Reshaping a minibinder against the small subunit of acetolactate synthase

An aspartate stood out at this site on the acetolactate synthase small subunit from Flavobacterium. It projected from a helix, placing a negative charge beside a hydrophobic patch and the exposed edge of a beta strand.

The target sequence, possibly a single domain of the protein, was: MKQEYTITILTENQVSLISKIDIILARRKIKTESVTIHFEPIENLYKFSIVLIDGEIIIKNLVLQIRKTIGIIDVFASMRNEVIENEIALFKICFKKREIDFQIEKIVEKYKAKTILITKDFTVFEVSGRSEQLKHLVQELRNCNLIEFVKSGRISITKSNRENVLIYSN

The starting minibinder, 68 residues long, was: MSRRRKLSPELYEIALEVMEIIGRSQLEQFGRAAAFEIIDSDNGISFPYGPTTPEELEAAIEEFKRVA

Predicted complex (target, then binder):
């Protein structure tokens, strides 16, 4: 069954490694949902976080193949329940006149939106949540008087006190 | 006095290669490139949805070059 995984790749090497990773992904026909690059200049270390949705065996084999690539310090996969992940969105809704939009009230309750600013013309809300929840939020907001929507990138941290979060095969 | 670049030169080149190589490959193979985020210690650049046309990918790349 397909589930969401985050593949974390740690490396010191740079440009030539990108095309090697691409060849692996393309040959295995792996669609990626997002790619995040984090660089720590003091340690000269690159961290790639690749989010994808696939089966456990495909993920395990992908990790093993990437690990064999020269220049990779470490690579591991984490299931969504093995990480704490979050994104933050701000959105601005126009409230015209005295009418109450029951859709926006339901959305604010559903997503636990925090009110950041209220003016006579609009209200700004903040939502924090997982990437999937924010994708759904944007879709639901299309039926409202949405003036502006801005979202951060995904941040995540493992739940364990060790970074060794391996996918077990059955 | 110039403001410090948001990204180090090394990260800039790596990010460009990710967008141009992996991004194009994903677009050609699946009709959509991945959403793309770059996080430096003090900065972040985010493209929260993936391009679905070559023109959108080129626009994202040019915007990255402009802000990075």

The binder's first helix laid L11, I14, V18, I21 and I22 across the patch, which included target I18, V35, I37, F39, Y46 and F48. Binder S25 hydrogen-bonded to the aspartate, D22, while binder A35, E37 and I39 paired backbone to backbone with the target strand from E33 to F39. Each trial mutated the best design so far, called the incumbent, and was compared with it. All structures and binding outcomes here were computed, and none was measured in a laboratory.

Trial 1 made I14->W in the binder's first helix. In simulations of the complex, the variant bound far less favorably than the incumbent. The isoleucine had nestled among target V15, I18, Y46 and F48, whereas the tryptophan variant could not be placed reliably. The indole ring was probably too large for that space.

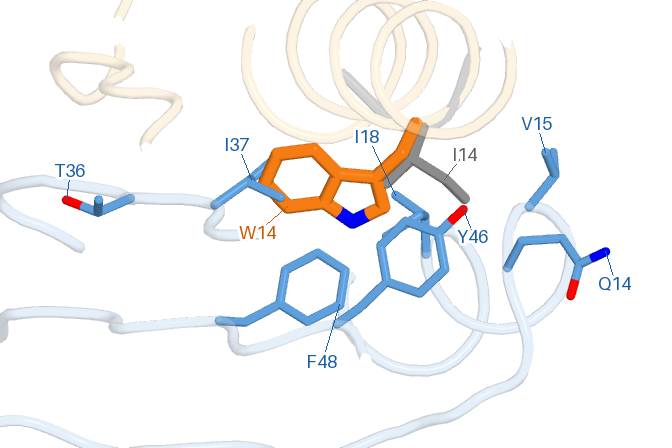
I14->W is overlaid on the earlier pose near target V15, I18, Y46 and F48, with the old side chain gray, the new one orange and target residues blue. Throughout, dashed lines are the polar contacts of just the one model drawn; the discussion ignores those that don't recur across predictions.

Trial 2 made G44->V in the binder's second strand. The binder bearing it was predicted to outperform the incumbent by a wide margin, and replaced it. Neither residue kept a steady contact with the target, and binder E17 lost its packing against target V15, so the contacts did not explain the gain. Valine favors strand geometry far more than flexible glycine does, and may have steadied the binder's fold.

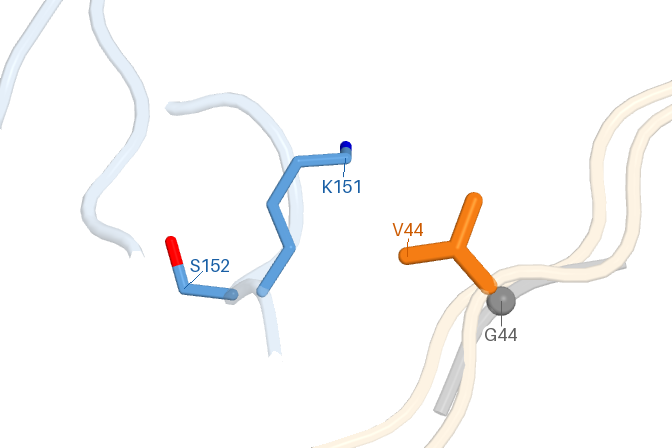
G44->V is shown near target K151 and S152, with the old binder laid onto the new pose.

Trial 3 made A34->P in the loop leading into the binder's first strand. With this mutation, the binder was expected to bind better, and it was carried forward. Proline kept alanine's contacts with target T32 and S34 and also reached V35. Elsewhere, binder Y49 met target K151, while binder F36 left target V35. Because its ring restricts the backbone, proline may have held the loop ready for strand pairing.

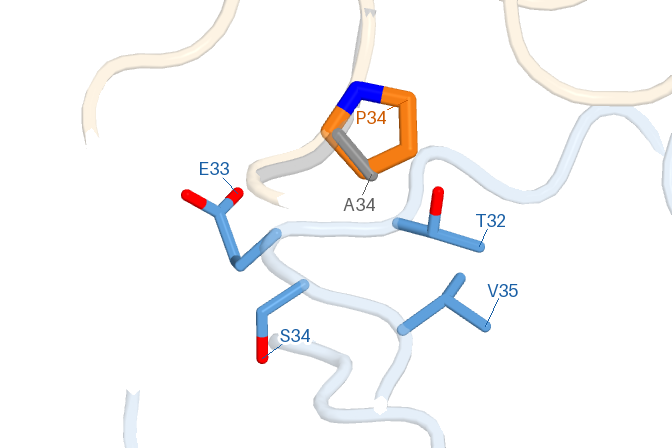
A34->P is shown beside target T32, S34 and V35, with the old binder laid onto the new pose.

Trial 4 made I39->V in the binder's first strand. The variant showed essentially unchanged predicted binding, so the incumbent stayed. Valine preserved the backbone hydrogen bonds to target I37 and F39 and the packing against H38, and binder E10 gained contact with target N13. Either beta-branched side chain seemed sufficient here.

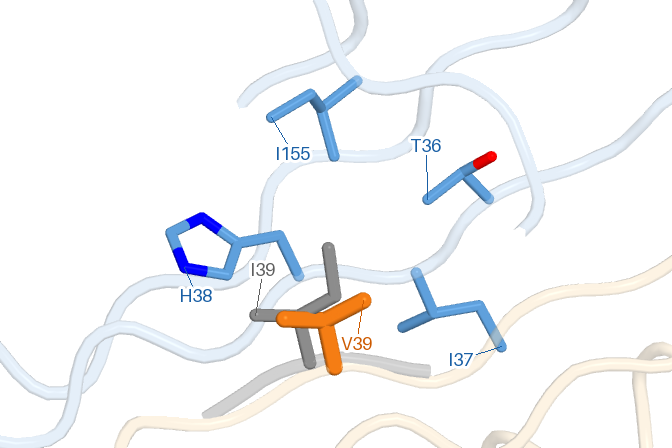
I39->V is shown with target T36, I37 and H38.

Trial 5 made A35->S in the same strand. The variant was judged likely to bind about as well as the incumbent and was not kept. Serine retained the backbone bonds to target E33 and V35 but lost the packing against S34, while binder E10 and F36 picked up target N13 and V35, respectively. Backbone pairing apparently mattered more than the choice between these small side chains.

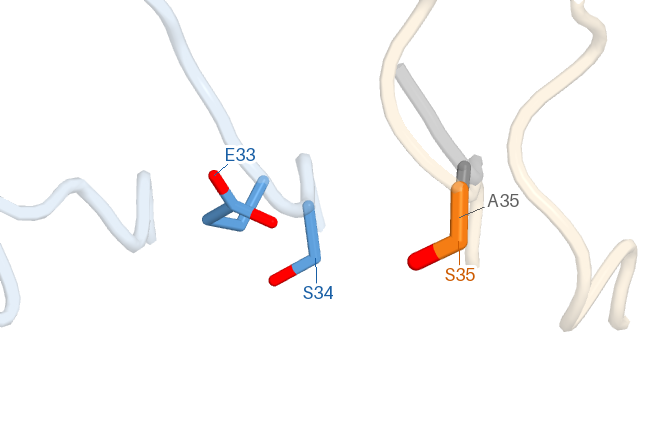
A35->S is shown with target E33 and S34.

Trial 6 made E17->Y in the binder's first helix. In the modelled complex, the variant bound far less favorably than the incumbent. Glutamate had rested against target I18, but tyrosine found no lasting partner, and the binder shifted. Binder L11, V18 and I21 lost their respective contacts with target F39, V35 and I18, suggesting that the bulky ring had unseated the helix.

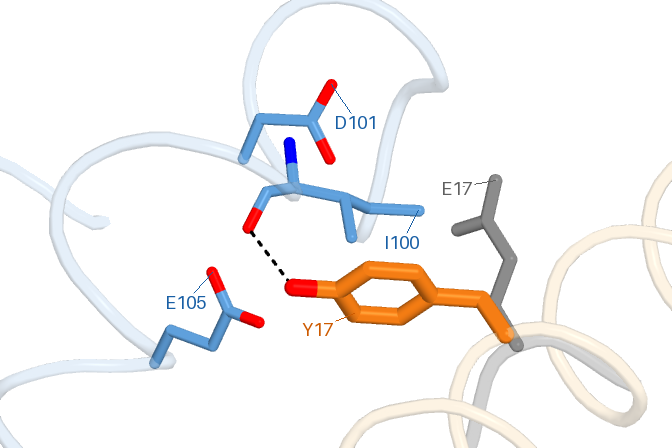
E17->Y is shown with target I100, D101 and E105, with the old binder laid onto the new pose.

Trial 7 combined I14->V in the helix with I39->P in the first strand. The binder bearing both fell far short of the incumbent in the predictions and had no dependable placement. Binder I14 had contacted target N13, I37, Y46 and F48, and binder I39 had paired with target I37 and F39. Proline lacks the amide hydrogen used in strand pairing, making it a plausible cause, although the mutations were not tested separately.

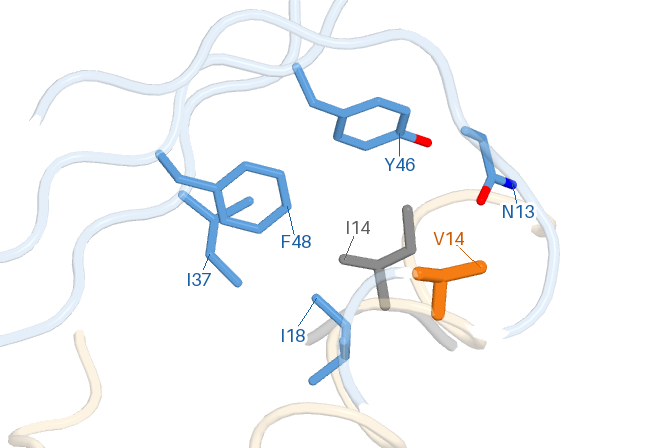
I14->V is overlaid on the earlier pose among target N13, I37, Y46 and F48.

Trial 8 made Q29->N near the end of the binder's first helix. With this change, the binder was expected to bind about equally well, and the incumbent remained. Glutamine had hydrogen-bonded to the backbone of target A26, which the shorter asparagine only grazed. That bond therefore seemed to contribute little.

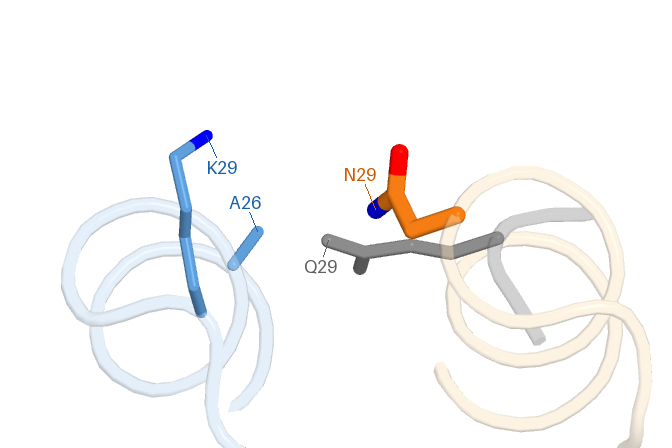
Q29->N is shown with target A26 and K29.

Trial 9 made Q26->R, a turn earlier in that helix. The variant showed poorer predicted binding. Glutamine had hydrogen-bonded to the backbone of target I30 and T32 and to the T32 side chain, while lying against K31 and T32. Arginine kept the I30 bond but traded the rest for a salt bridge with target D22 and packing against L25 and A26. Binder F36 and I39 also gained contacts with target V35 and T36. The new charge pair apparently could not replace the close fit of the neutral amide.

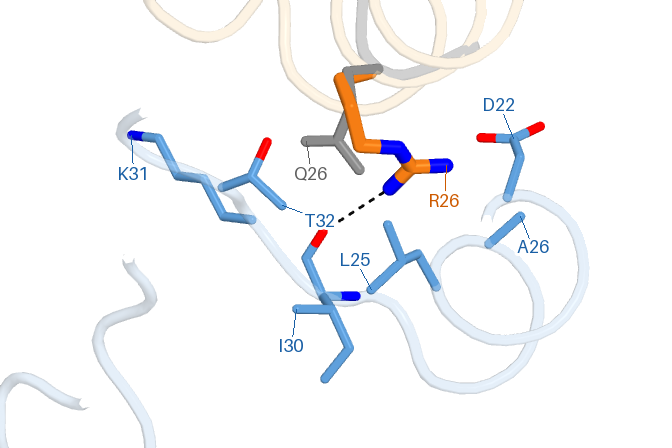
Q26->R is shown among target D22, L25, A26, I30 and T32.

Trial 10 combined A15->K in the helix with S46->T in the second strand. The variant was predicted to bind far less avidly than the incumbent. Alanine had only brushed target I37, whereas lysine hydrogen-bonded to its backbone. Threonine lost serine's bond to the backbone of target G153 and scarcely reached K151 and S152. Binder R32 also came close to the likewise positive target K31. The lost bond, the repulsion or lysine's bulk could each have contributed.

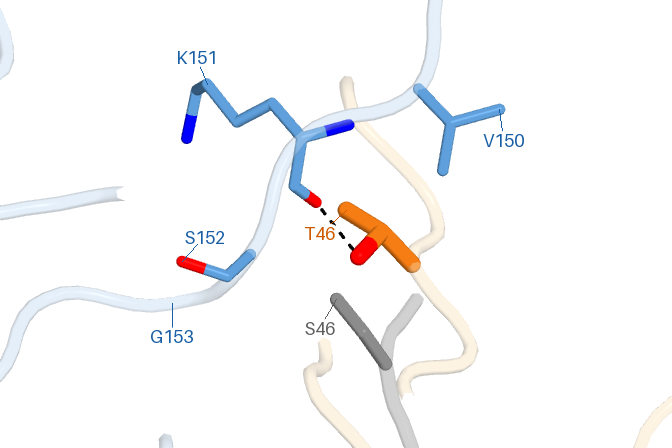
S46->T is shown with target K151, S152 and G153.

Trial 11 paired I14->T with A35->S. In simulations, the variant bound about as favorably as the incumbent, which stayed. Threonine kept contact with target Y46 and F48, exchanged N13 and I37 for I18, and hydrogen-bonded to Y46. Serine again held the strand pairing without touching target S34. Target Y46 also gained a backbone hydrogen bond with binder E10 but lost contact with binder L11. The new polar bonds may have offset the lost hydrophobic packing.

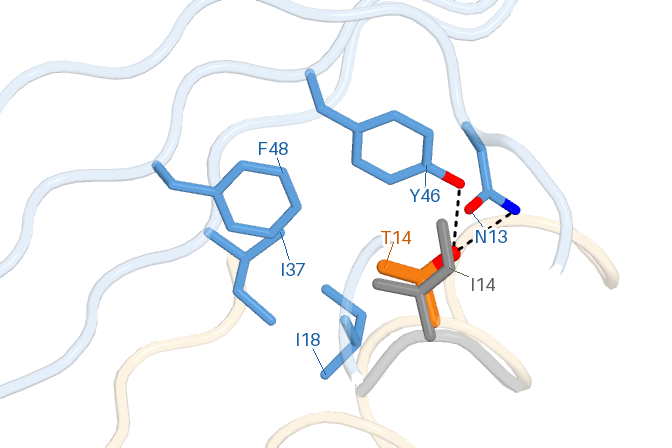
I14->T is shown among target I18, Y46 and F48.

Trial 12 combined L11->N and E17->A in the first helix. The binder bearing them was predicted to outperform the incumbent, and both were carried forward. Leucine had lain against target F39 and Y46, whereas asparagine kept F39 and hydrogen-bonded to target N13. Alanine preserved glutamate's contact with target I18. Binder I14, V18 and F36 gained target F39, F48 and V35, respectively, while binder P48 and Y49 drew away from target K151. The helix may have settled more snugly, but neither mutation could be credited alone.

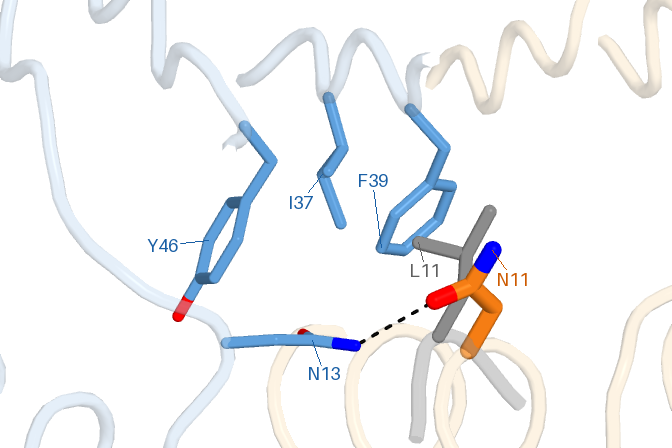
L11->N is shown with target N13, F39 and Y46.

Trial 13 combined E10->R and S25->F in the same helix. With both made, the binder was expected to bind far worse, and no trustworthy arrangement of the complex emerged. Binder E10 had only skimmed target N13, but S25 had hydrogen-bonded to target D22. Phenylalanine would remove that bond and crowd a charged group with a nonpolar ring, a reasonable explanation that did not exclude a role for the arginine.

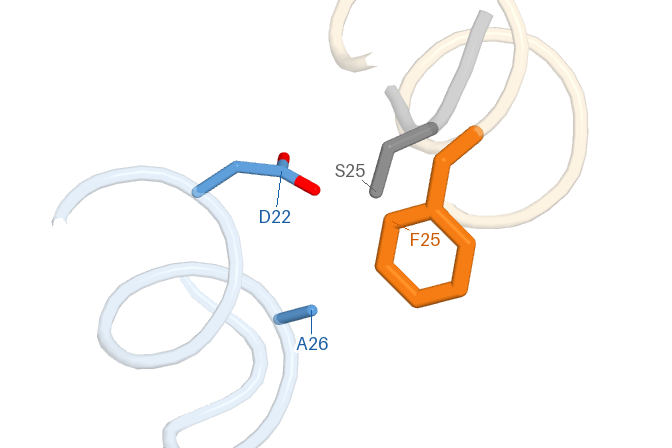
S25->F is overlaid on the earlier pose beside target D22 and A26.

Trial 14 made D40->E in the binder's first strand. The variant showed much the same computed binding and was not retained. Both acids leaned against target F39, so the extra methylene appeared to add nothing useful.

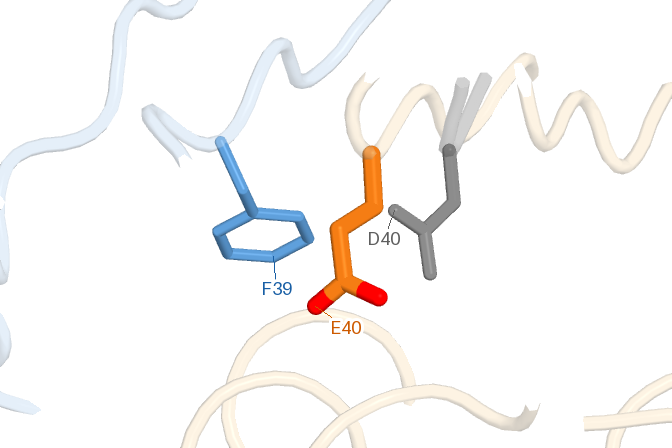
D40->E is shown beside target F39.

Trial 15 combined F30->K at the end of the first helix with P48->Y in a loop. The variant was judged likely to bind far less avidly than the incumbent, and its position on the target was uncertain. Phenylalanine had covered target K29, I30 and K31, while proline had made only glancing contact with target K151. A lysine facing other lysines may have been repelled, and losing proline may have altered the loop.

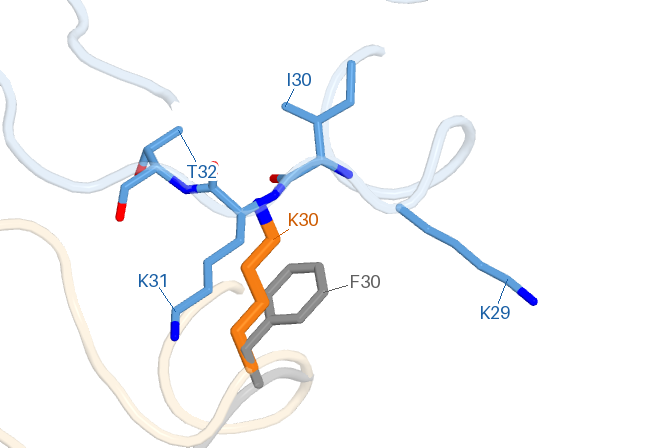
F30->K is overlaid on the earlier pose near target K29, I30 and K31.

Trial 16 made P48->Q alone. In the simulated complex, the variant bound far less favorably than the incumbent. Like proline, glutamine hardly met target K151. Binder L7 gained packing against target F39, and binder R32 formed a salt bridge with target E33, so the contacts did not account for the loss. Proline may have maintained the loop's shape, which would also fit the preceding trial.

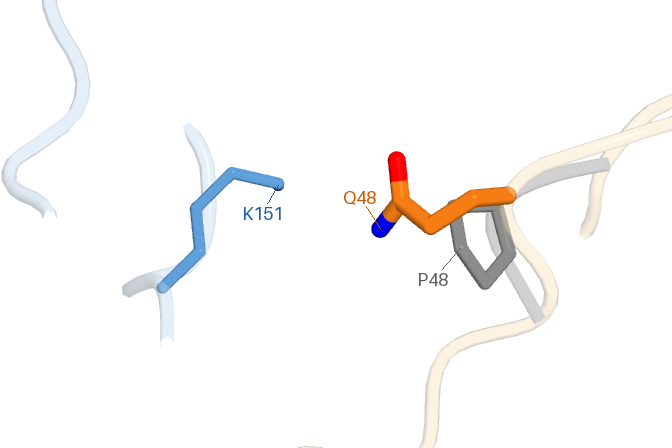
P48->Q is shown beside target K151.

Trial 17 made D40->W in the first strand. The binder bearing it was predicted to perform like the incumbent, which stayed. Tryptophan rested against target F39 as aspartate had, and binder L7 also reached that residue. Together with the glutamate result, this suggested a position tolerant of both size and charge.

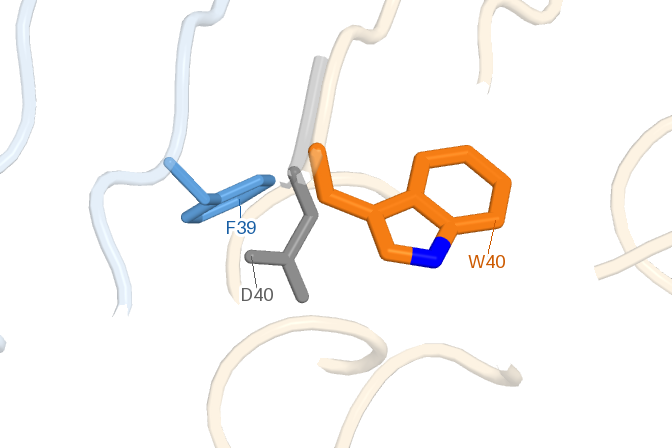
D40->W is shown beside target F39.

The best design overall came from trial 12 and carried L11->N, E17->A, A34->P and G44->V. Its predicted binding was far better than that of the start, and its interface was modelled with confidence.

Its sequence was: MSRRRKLSPENYEIALAVMEIIGRSQLEQFGRAPAFEIIDSDNVISFPYGPTTPEELEAAIEEFKRVA

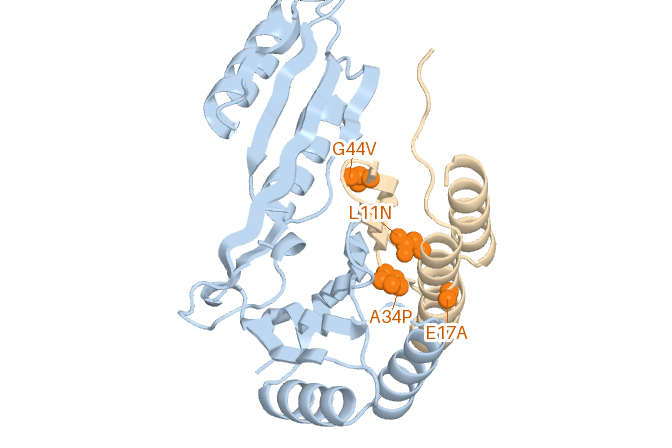
The whole final complex is shown with the target pale blue, the binder pale orange and the side chains that differ from the start as orange spheres.

The predictions favored a binder that covered the target's hydrophobic patch with a helix and paired a strand with its exposed edge. On the helix, this meant moderately sized aliphatic residues at binder positions 14, 18, 21 and 22, with N11 and A17 favored as a pair and threonine tolerated at 14 alongside S35. The favored design also offered a small hydrogen-bonding side chain at 25 for target D22, glutamine at 26 for target I30 and T32, and phenylalanine at 30 for the lysine-bearing loop. Binder positions 35, 37 and 39 supplied the backbone pairing, with a small residue suiting 35 and a beta-branched one suiting 39, while 29 and 40 were permissive. Prolines at 34 and 48 and valine at 44 were preferred, probably for the shape they gave the binder.

The predictions argued against large aromatics at binder positions 14 and 17, arginine at 26 and glutamine at 48. With less certainty, because these came only in paired mutations, they also argued against proline at 39, a bulky residue at 25, lysine at 15 or 30, and threonine at 46.